# Tuning a helical minibinder against a PadR family regulator

The target is a PadR family transcriptional regulator from Oscillospiraceae, possibly a single domain of it. The site combines a tyrosine-rich helical surface with neighbouring strands and a loop that present arginines and a phenylalanine.

Target sequence: MAIDTFKKGSIEMLTLLIMRETDIYGYQLVHLLKERSKGIITVQEGSLYPLLYRMVDAGYISGRDETVETKFGRRRTRVVYYMEPKGILRLEQLEKEYYEVQEGIENVFRYSQEHRSESSGWTGG

Starting binder, 85 residues: MEEEESEEEREERAYARYILLRIFDHRFDKKYEELEKSGLSEEEYRRKEEKLDEIYDRYKELIKNSRPEEFDRLLEEYKRELERV

A model of the two together, with the target as the first chain:
Amino acid sequence: MAIDTFKKGSIEMLTLLIMRETDIYGYQLVHLLKERSKGIITVQEGSLYPLLYRMVDAGYISGRDETVETKFGRRRTRVVYYMEPKGILRLEQLEKEYYEVQEGIENVFRYSQEHRSESSGWTGG
Amino acid sequence: MEEEESEEEREERAYARYILLRIFDHRFDKKYEELEKSGLSEEEYRRKEEKLDEIYDRYKELIKNSRPEEFDRLLEEYKRELERV
């Protein structure tokens, strides 16, 4: 099953993780998310750019125009995104929240295991 | 002249167009990278490059002159034309 329920906060966190290593443009981000997650995590461009817009607006990342020269000397521009210092703090917050949720999930799993024998096979009456 | 739309409506149209242009550039960048990796001859590369640029310029102009309800259609047409390159 796709991890679509692994929602906005997770994609934002993973975006910041990638940007900590390198400045990127949007197409490259989609590619890296899929590649580094071994195909498990995908994001549609229709969801990506609203997210990037909100991250720029919040001051976590910035975009700059970058001029690139093509093979035969044509020049064109693209938006390259890079992490701001406030984004580092945001990433730390998102990582903390992620691990708190994982701990909560594990607690629920442990409760279920500890109470499985009480409910299964003992109500036969 | 239609100058009676609210500030909020103007901002929403500008946002929608901005997002569309980011997706538009995303698809262009992807296609251009494929072209650069293609190993084509200089002549074939230039022919495809010229076609990509013509498509890009034409649709960028169409988007400037369009209303938000046309955006989905324009994007789908653009994607289809890019696939033929």
């Amino acid at each position: 099953m796709a991890i679509d329920t692994f929602k906005k906060g997770s994609i934002e966190m993973l975006t910041l993780l990638i940007m900590r290593e390198t400045d990127i443009y949007g197409y490259q981000l989609v590619h890296l998310l899929k590649e580094r997650s071994k195909g498990i995590i995908t994001v549609q461009e229709g969801s990506l750019y609203p997210l990037l817009y909100r991250m720029v607006d919040a001051g976590y990342i910035s975009g700059r125009d970058e001029t690139v020269e093509t093979k035969f000397g044509r020049r064109r521009t693209r938006v390259v995104y890079y992490m701001e210092p406030k984004g580092i703090l945001r990433l730390e917050q998102l990582e903390k929240e992620y691990y708190e949720v994982q701990e909560g999930i594990e607690n629920v799993f442990r409760y279920s295991q500890e109470h499985r024998s009480e409910s299964s096979g003992w109500t036969g009456g | 002249m239609e100058e009676e739309e609210s500030e909020e409506e103007r901002e929403e149209r500008a946002y929608a167009r901005y997002i569309l242009l980011r997706i538009f550039d995303h698809r262009f960048d992807k296609k251009y990278e494929e072209l650069e990796k293609s190993g084509l001859s200089e002549e074939e590369y230039r022919r495809k490059e010229e076609k990509l640029d013509e498509i890009y310029d034409r649709y960028k102009e169409l988007i400037k002159n369009s209303r938000p309800e046309e955006f989905d259609r324009l994007l789908e047409e653009y994607k289809r034309e890019l696939e033929r390159v």

All structures and effects on binding here are a model's predictions, not measurements.

Initially, the binder's helix 1 lies across target Y27, E45, Y49 and Y53, while helix 2 meets target T70, K71, F72 and R74. Every mutation is in the binder, and each design is built on and compared with the reference, the best design so far.

## Design 1

Predicted binding by the R27→P, K30→R, E33→Q, L40→R variant falls far behind that of the starting reference. No reliable pose emerges. In the reference, binder R27 forms a salt bridge with target E45, binder K30 and E33 meet target Y27, and binder L40 sits in a loop without stable contacts. Proline removes the charge and may distort helix 1, making it a plausible but unproven culprit.

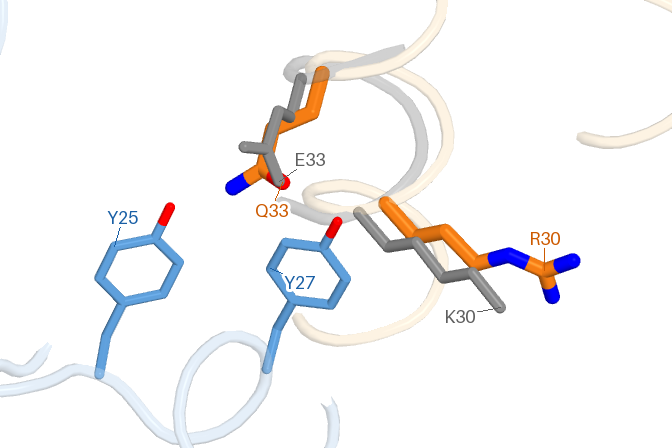
E33→Q and K30→R, overlaid on the reference pose near target Y25 and Y27, with old side chains gray, new ones orange and target residues blue. These views use one predicted model apiece and draw its polar contacts as dashes; only those that persist from model to model count as bonds in the text.

## Design 2

Our calculations indicate that Y15→E with D29→L strongly disfavors complex formation. Glutamate 15 still meets target Y53, but without an aromatic ring. Leucine 29 trades contact with target Y25 and a salt bridge to target R76 for packing on target R78. Binder D53 picks up R76, apparently without compensating.

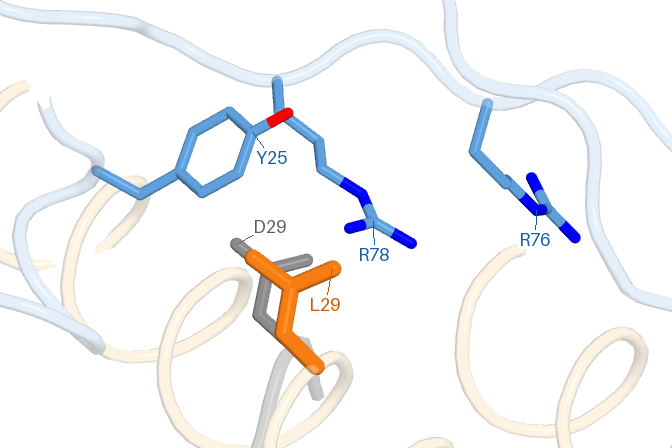
D29→L with target Y25, R76 and R78.

## Design 3

With Y15→T, F28→Y, L40→M and E49→T, the binder is expected to bind about as before, so the reference stays. Threonine 15 hydrogen bonds to target Y53, and the hydrogen bond at binder position 49 moves from target T70 to R74. Tyrosine 28 only grazes target R76, as methionine 40 does target K71 and F72. Small gains and losses may cancel.

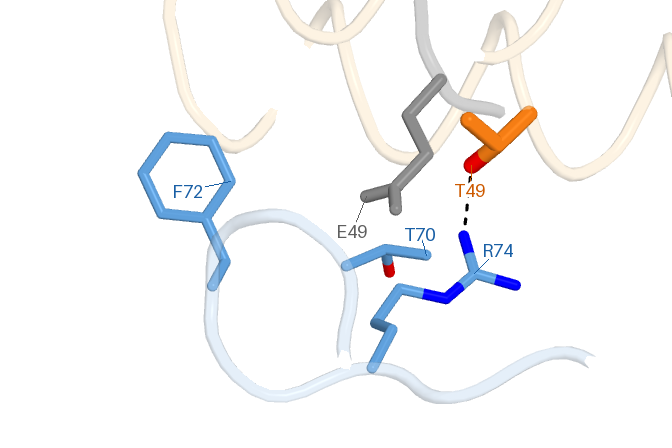
E49→T with target T70, F72 and R74.

## Design 4

For Y15→F with E36→D, the prediction is a large loss of affinity. Phenylalanine 15 keeps target Y53 and adds P50, while aspartate 36 closes in on target T70 and the K71 backbone. Elsewhere, binder H26, D29 and K30 lose packing on target V30, Y25 and Y27 respectively, though other contacts form. These exchanges do not readily explain so large a drop.

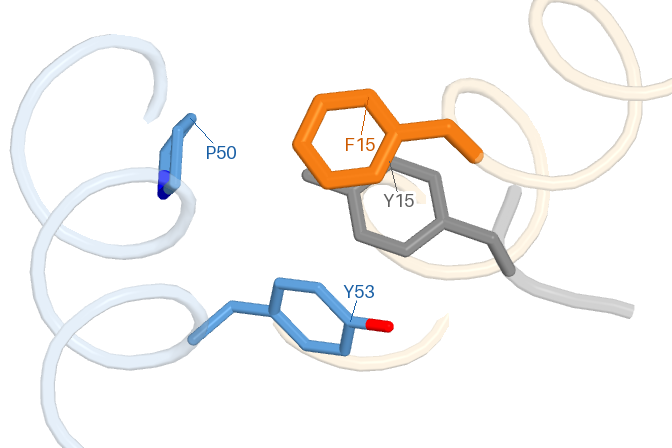
Y15→F with target P50 and Y53.

## Design 5

On introducing R22→Y, F28→E, E42→W and E49→W, modelled binding drops steeply. The complex has no dependable pose. All four original residues touch the target: binder R22 at Y49 and V79, F28 at R76, E42 at F72, and E49 at T70 and R74. Three new aromatic side chains may crowd the interface, but their effects cannot be separated.

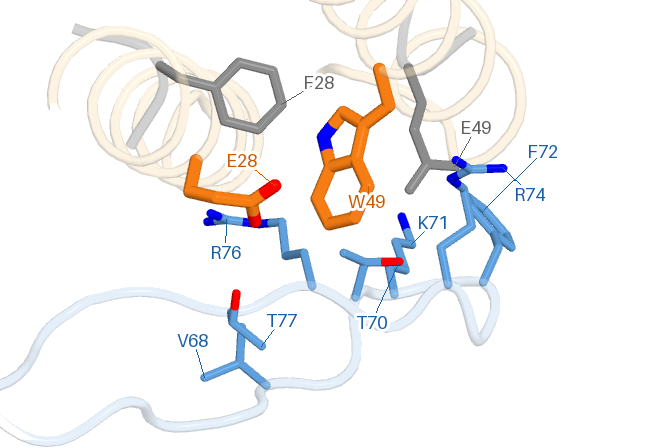
F28→E and E49→W, overlaid on the reference pose near target T70, F72, R74 and R76.

## Design 6

In our computational screen, I23→V with E42→Q weakens binding. Glutamine 42 still rests against target F72. Valine 23, one carbon shorter than isoleucine, keeps target E45 but no longer reaches Y49, which suggests that this hydrophobic contact needs the extra length.

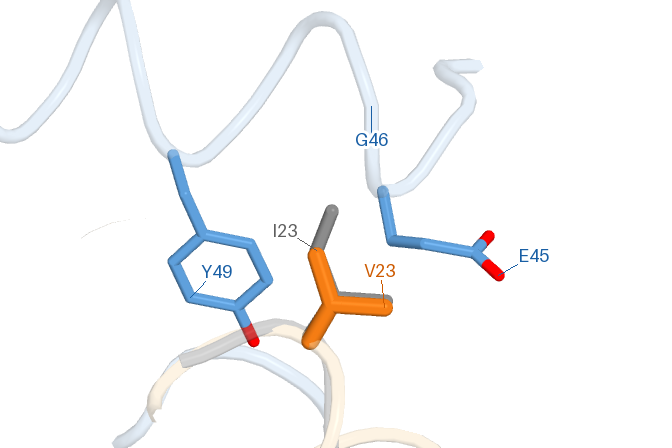
I23→V with target E45, G46 and Y49.

## Design 7

The Y32→N, D53→K variant trails the reference in predicted binding. Asparagine 32 leaves target T70 for R76. Lysine 53 loses the aspartate's salt bridge to target R74 and finds no stable partner, as might be expected of a positive charge facing arginine. Binder E49 takes over that bridge but gives up its hydrogen bond to target T70.

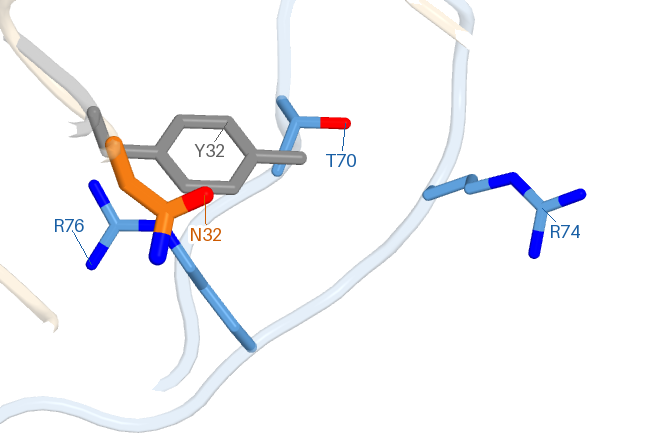
Y32→N with target T70, R74 and R76.

## Design 8

Calculations suggest that Y18→F with R22→G favors complex formation, and this becomes the reference. Both lie in helix 1. Where tyrosine 18 meets only target Y53, phenylalanine also reaches L52 and Y81. Glycine 22 gives up the arginine's packing on target Y49 and V79, barely brushing Y49. Removing a hydroxyl and a bulky neighbour may together let the ring settle into this hydrophobic patch.

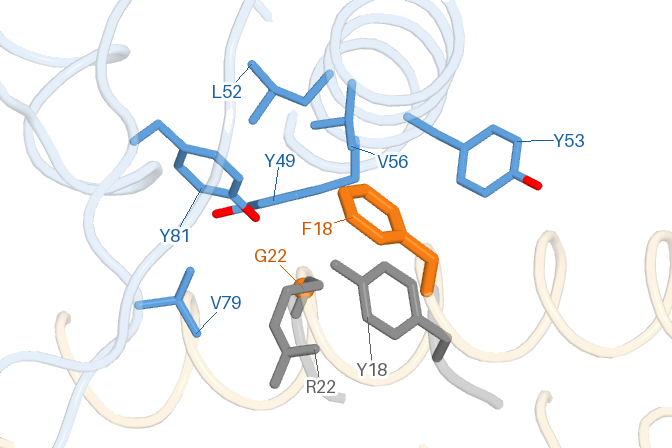
Y18→F and R22→G with target Y49, L52, Y53, V79 and Y81.

## Design 9

Carrying E4→D, E12→A, F18→Y and G22→R, the binder is predicted to bind less readily. Binder positions 4 and 12 make no lasting target contact. The two reversions restore the earlier arrangement: arginine 22 regains target Y49 and V79, while tyrosine 18 loses target L52 and Y81. This supports the F18/G22 pair without showing which member matters more.

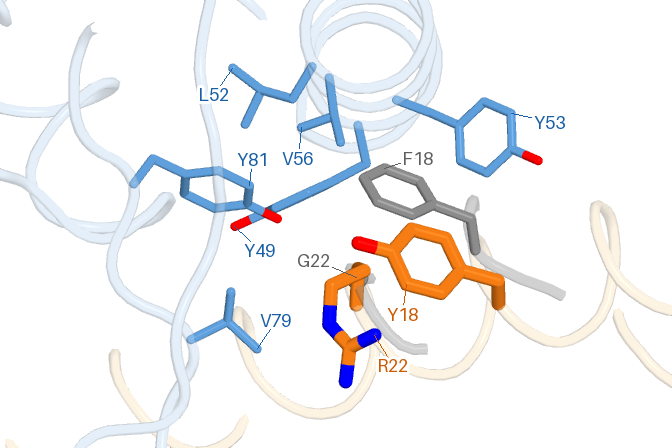
F18→Y and G22→R with target Y49, L52, Y53, V79 and Y81.

## Design 10

The computed outcome of F18→H with R27→E is a loss of affinity. Histidine 18, smaller and more polar, keeps only target Y53. Glutamate 27 replaces a salt bridge with a like charge beside target E45. Either poorer packing or repulsion could account for the decline.

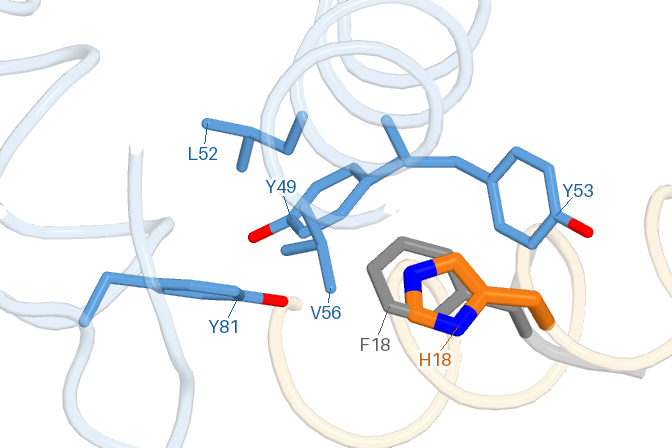
F18→H with target L52, Y53 and Y81.

## Design 11

With D25→E, D29→E, R46→K and D53→S, modelled binding rises, and all four carry forward. The longer glutamate 29 bridges both target R76 and R78, where aspartate bridges only R76, and packs on target Y25 as well as Y27. That reach is an attractive explanation, though it is not isolated. Lysine 46 sits more firmly on target F72, serine 53 holds target R74 by a hydrogen bond instead of a salt bridge, and glutamate 25 loses a faint contact with target V79.

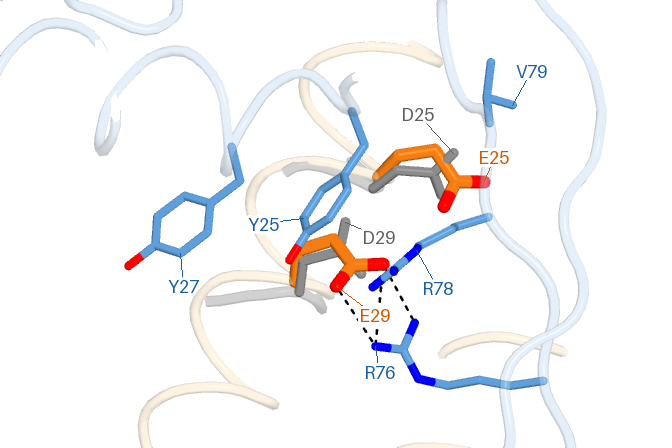
D29→E and D25→E with target Y25, Y27, R76, R78 and V79.

## Design 12

Together, E33→D, E50→L, S53→G and F71→Y are predicted to leave binding essentially unchanged, and none is kept. Aspartate 33 preserves the hydrogen bond to target Y27, while leucine 50 and tyrosine 71 have no stable target partners. Glycine 53 loses the hydrogen bond to target R74, perhaps offset by a new salt bridge from binder D57.

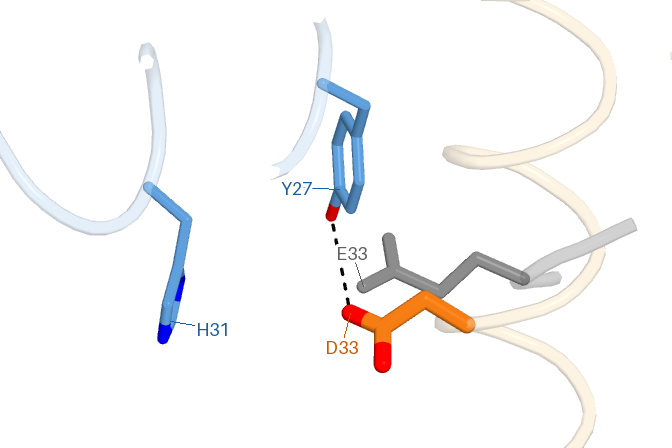
E33→D with target Y27 and H31.

## Design 13

Computed binding by the A16→L, E49→D variant resembles that of the reference, which stands. Binder position 16 makes no persistent contact either way. Aspartate 49 keeps the hydrogen bond to target T70 and adds a salt bridge to R74, while binder F28 slips off target R76. An extra salt bridge need not bring a net gain.

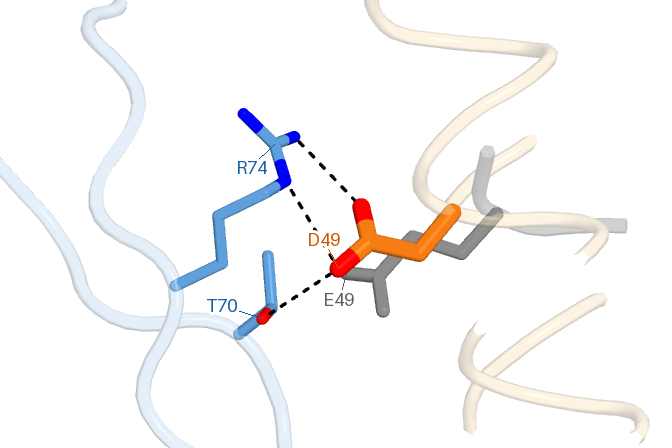
E49→D with target T70 and R74.

## Design 14

Our calculations have F18→M with Y32→F strongly disfavoring the complex. Phenylalanine 32 retains the tyrosine's packing on target T70 and R76. Methionine 18 keeps target Y53 but loses L52, V56 and Y81, suggesting that a flexible chain fills this patch less well than a flat, nonpolar ring. Binder S53 also loses its hydrogen bond to target R74.

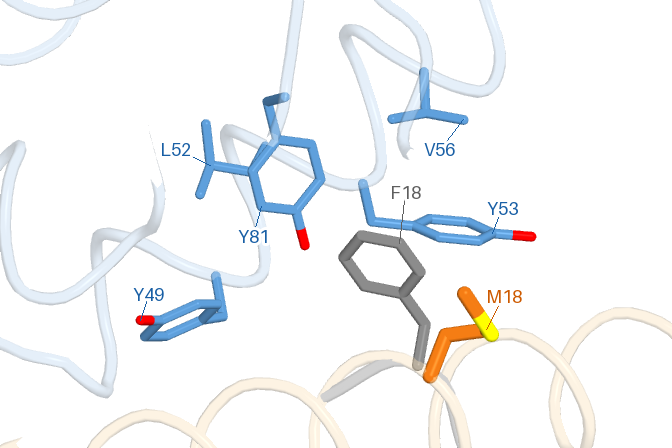
F18→M with target L52, Y53, V56 and Y81.

## Design 15

Given R27→Q and K46→H, the binder is expected to engage the target less readily. Histidine 46 keeps target F72 and adds R74. Glutamine 27 still meets target E45, but through a hydrogen bond in place of the salt bridge, so the lost charge pairing is a likely cost.

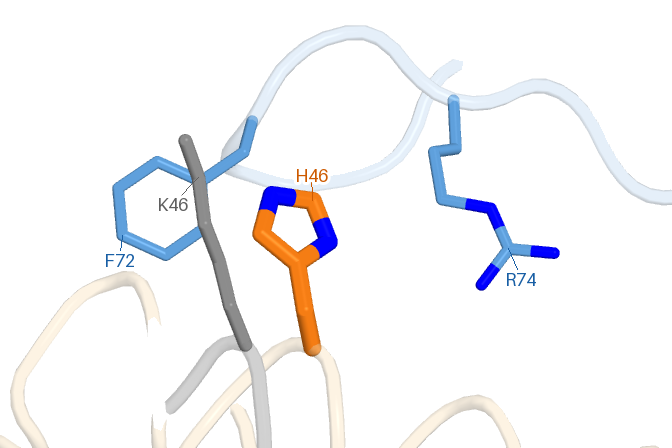
K46→H with target F72 and R74.

## Design 16

For E29→K, K46→E, E49→D and K79→V, we predict a large fall in affinity. Lysine 29 stays against target Y25 and Y27 but forfeits the salt bridges to target R76 and R78, probably the main penalty. Glutamate 46 keeps target F72, aspartate 49 again bridges target R74, and valine 79 loses only a marginal contact with target E45.

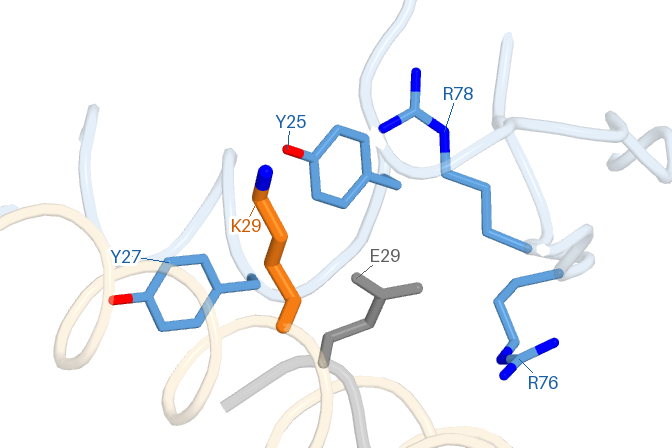
E29→K with target Y25, Y27, R76 and R78.

## Design 17

After I19→A, G22→F, H26→L and E36→Q, binding drops sharply in the model. Alanine 19 loses target P50, leucine 26 loses the histidine's packing and hydrogen bond with target Y49, and glutamine 36 drifts from target K71. Phenylalanine 22 gains packing on target G26, Y49 and L52, yet its bulk may displace helix 1, since binder I23 and R27 lose interactions with target E45.

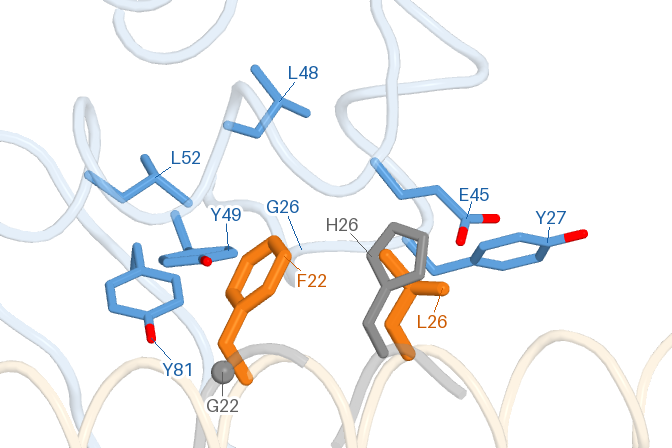
H26→L and G22→F with target G26, Y27, E45, Y49 and L52.

## Design 18

In the screen, R17→E with E33→D is predicted to strengthen binding, and both are kept. Aspartate 33 packs on and hydrogen bonds to target Y27 just as glutamate does, and binder position 17 has no steady target contact, so the contacts do not explain the gain. E33→D also appears in the neutral design 12, which hints at an indirect effect of R17→E, perhaps electrostatic, without establishing it.

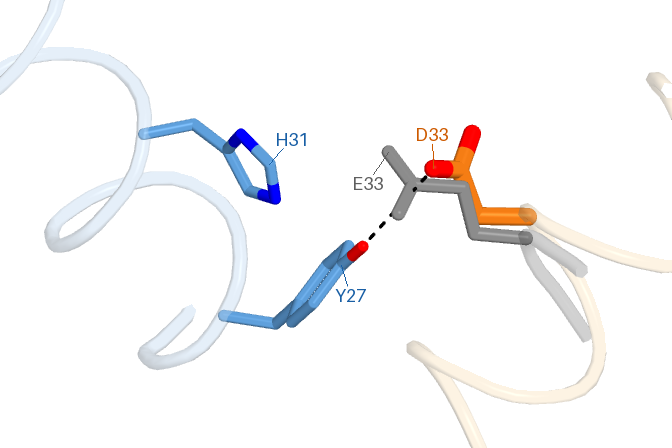
E33→D with target Y27 and H31.

## The resulting binder

Design 18 is the best overall, with a confidently modelled interface and far better predicted binding than the start. It carries R17→E, Y18→F, R22→G, D25→E, D29→E, E33→D, R46→K and D53→S.

Final sequence: MEEEESEEEREERAYAEFILLGIFEHRFEKKYDELEKSGLSEEEYKRKEEKLSEIYDRYKELIKNSRPEEFDRLLEEYKRELERV

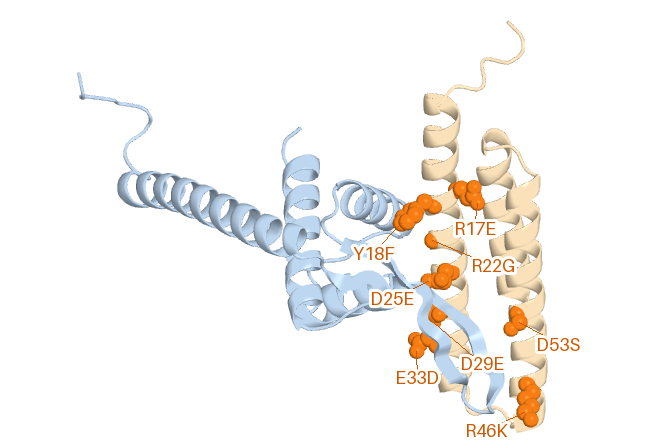
The final complex, with the target pale blue, the binder pale orange and side chains that differ from the start as orange spheres.

## What the target wants

Because mutations come in groups, preferences at single positions are inferences. On the helical surface, the predictions favor phenylalanine at binder position 18 against target L52, Y53 and Y81, paired with glycine at 22. Binder Y15, I19, I23 and H26 are worth keeping to cover target Y53, P50 and Y49.

The favored charges complement the target: arginine at binder position 27 for target E45, glutamate at 29 for target R76 and R78, and an acid at 33 to hydrogen bond with target Y27. Binder Y32 rests on target T70 and R76. Helix 2 looks more tolerant, with binder Y45 and K46 on target F72 and polar residues at 49 and 53 for target T70 and R74.

The predictions argue against bulk at binder position 22, polar or flexible replacements at 18, shortening 19 or 23, and proline within helix 1. They also disfavor removing the charge at 27 or 29, or placing lysine opposite the target's arginines.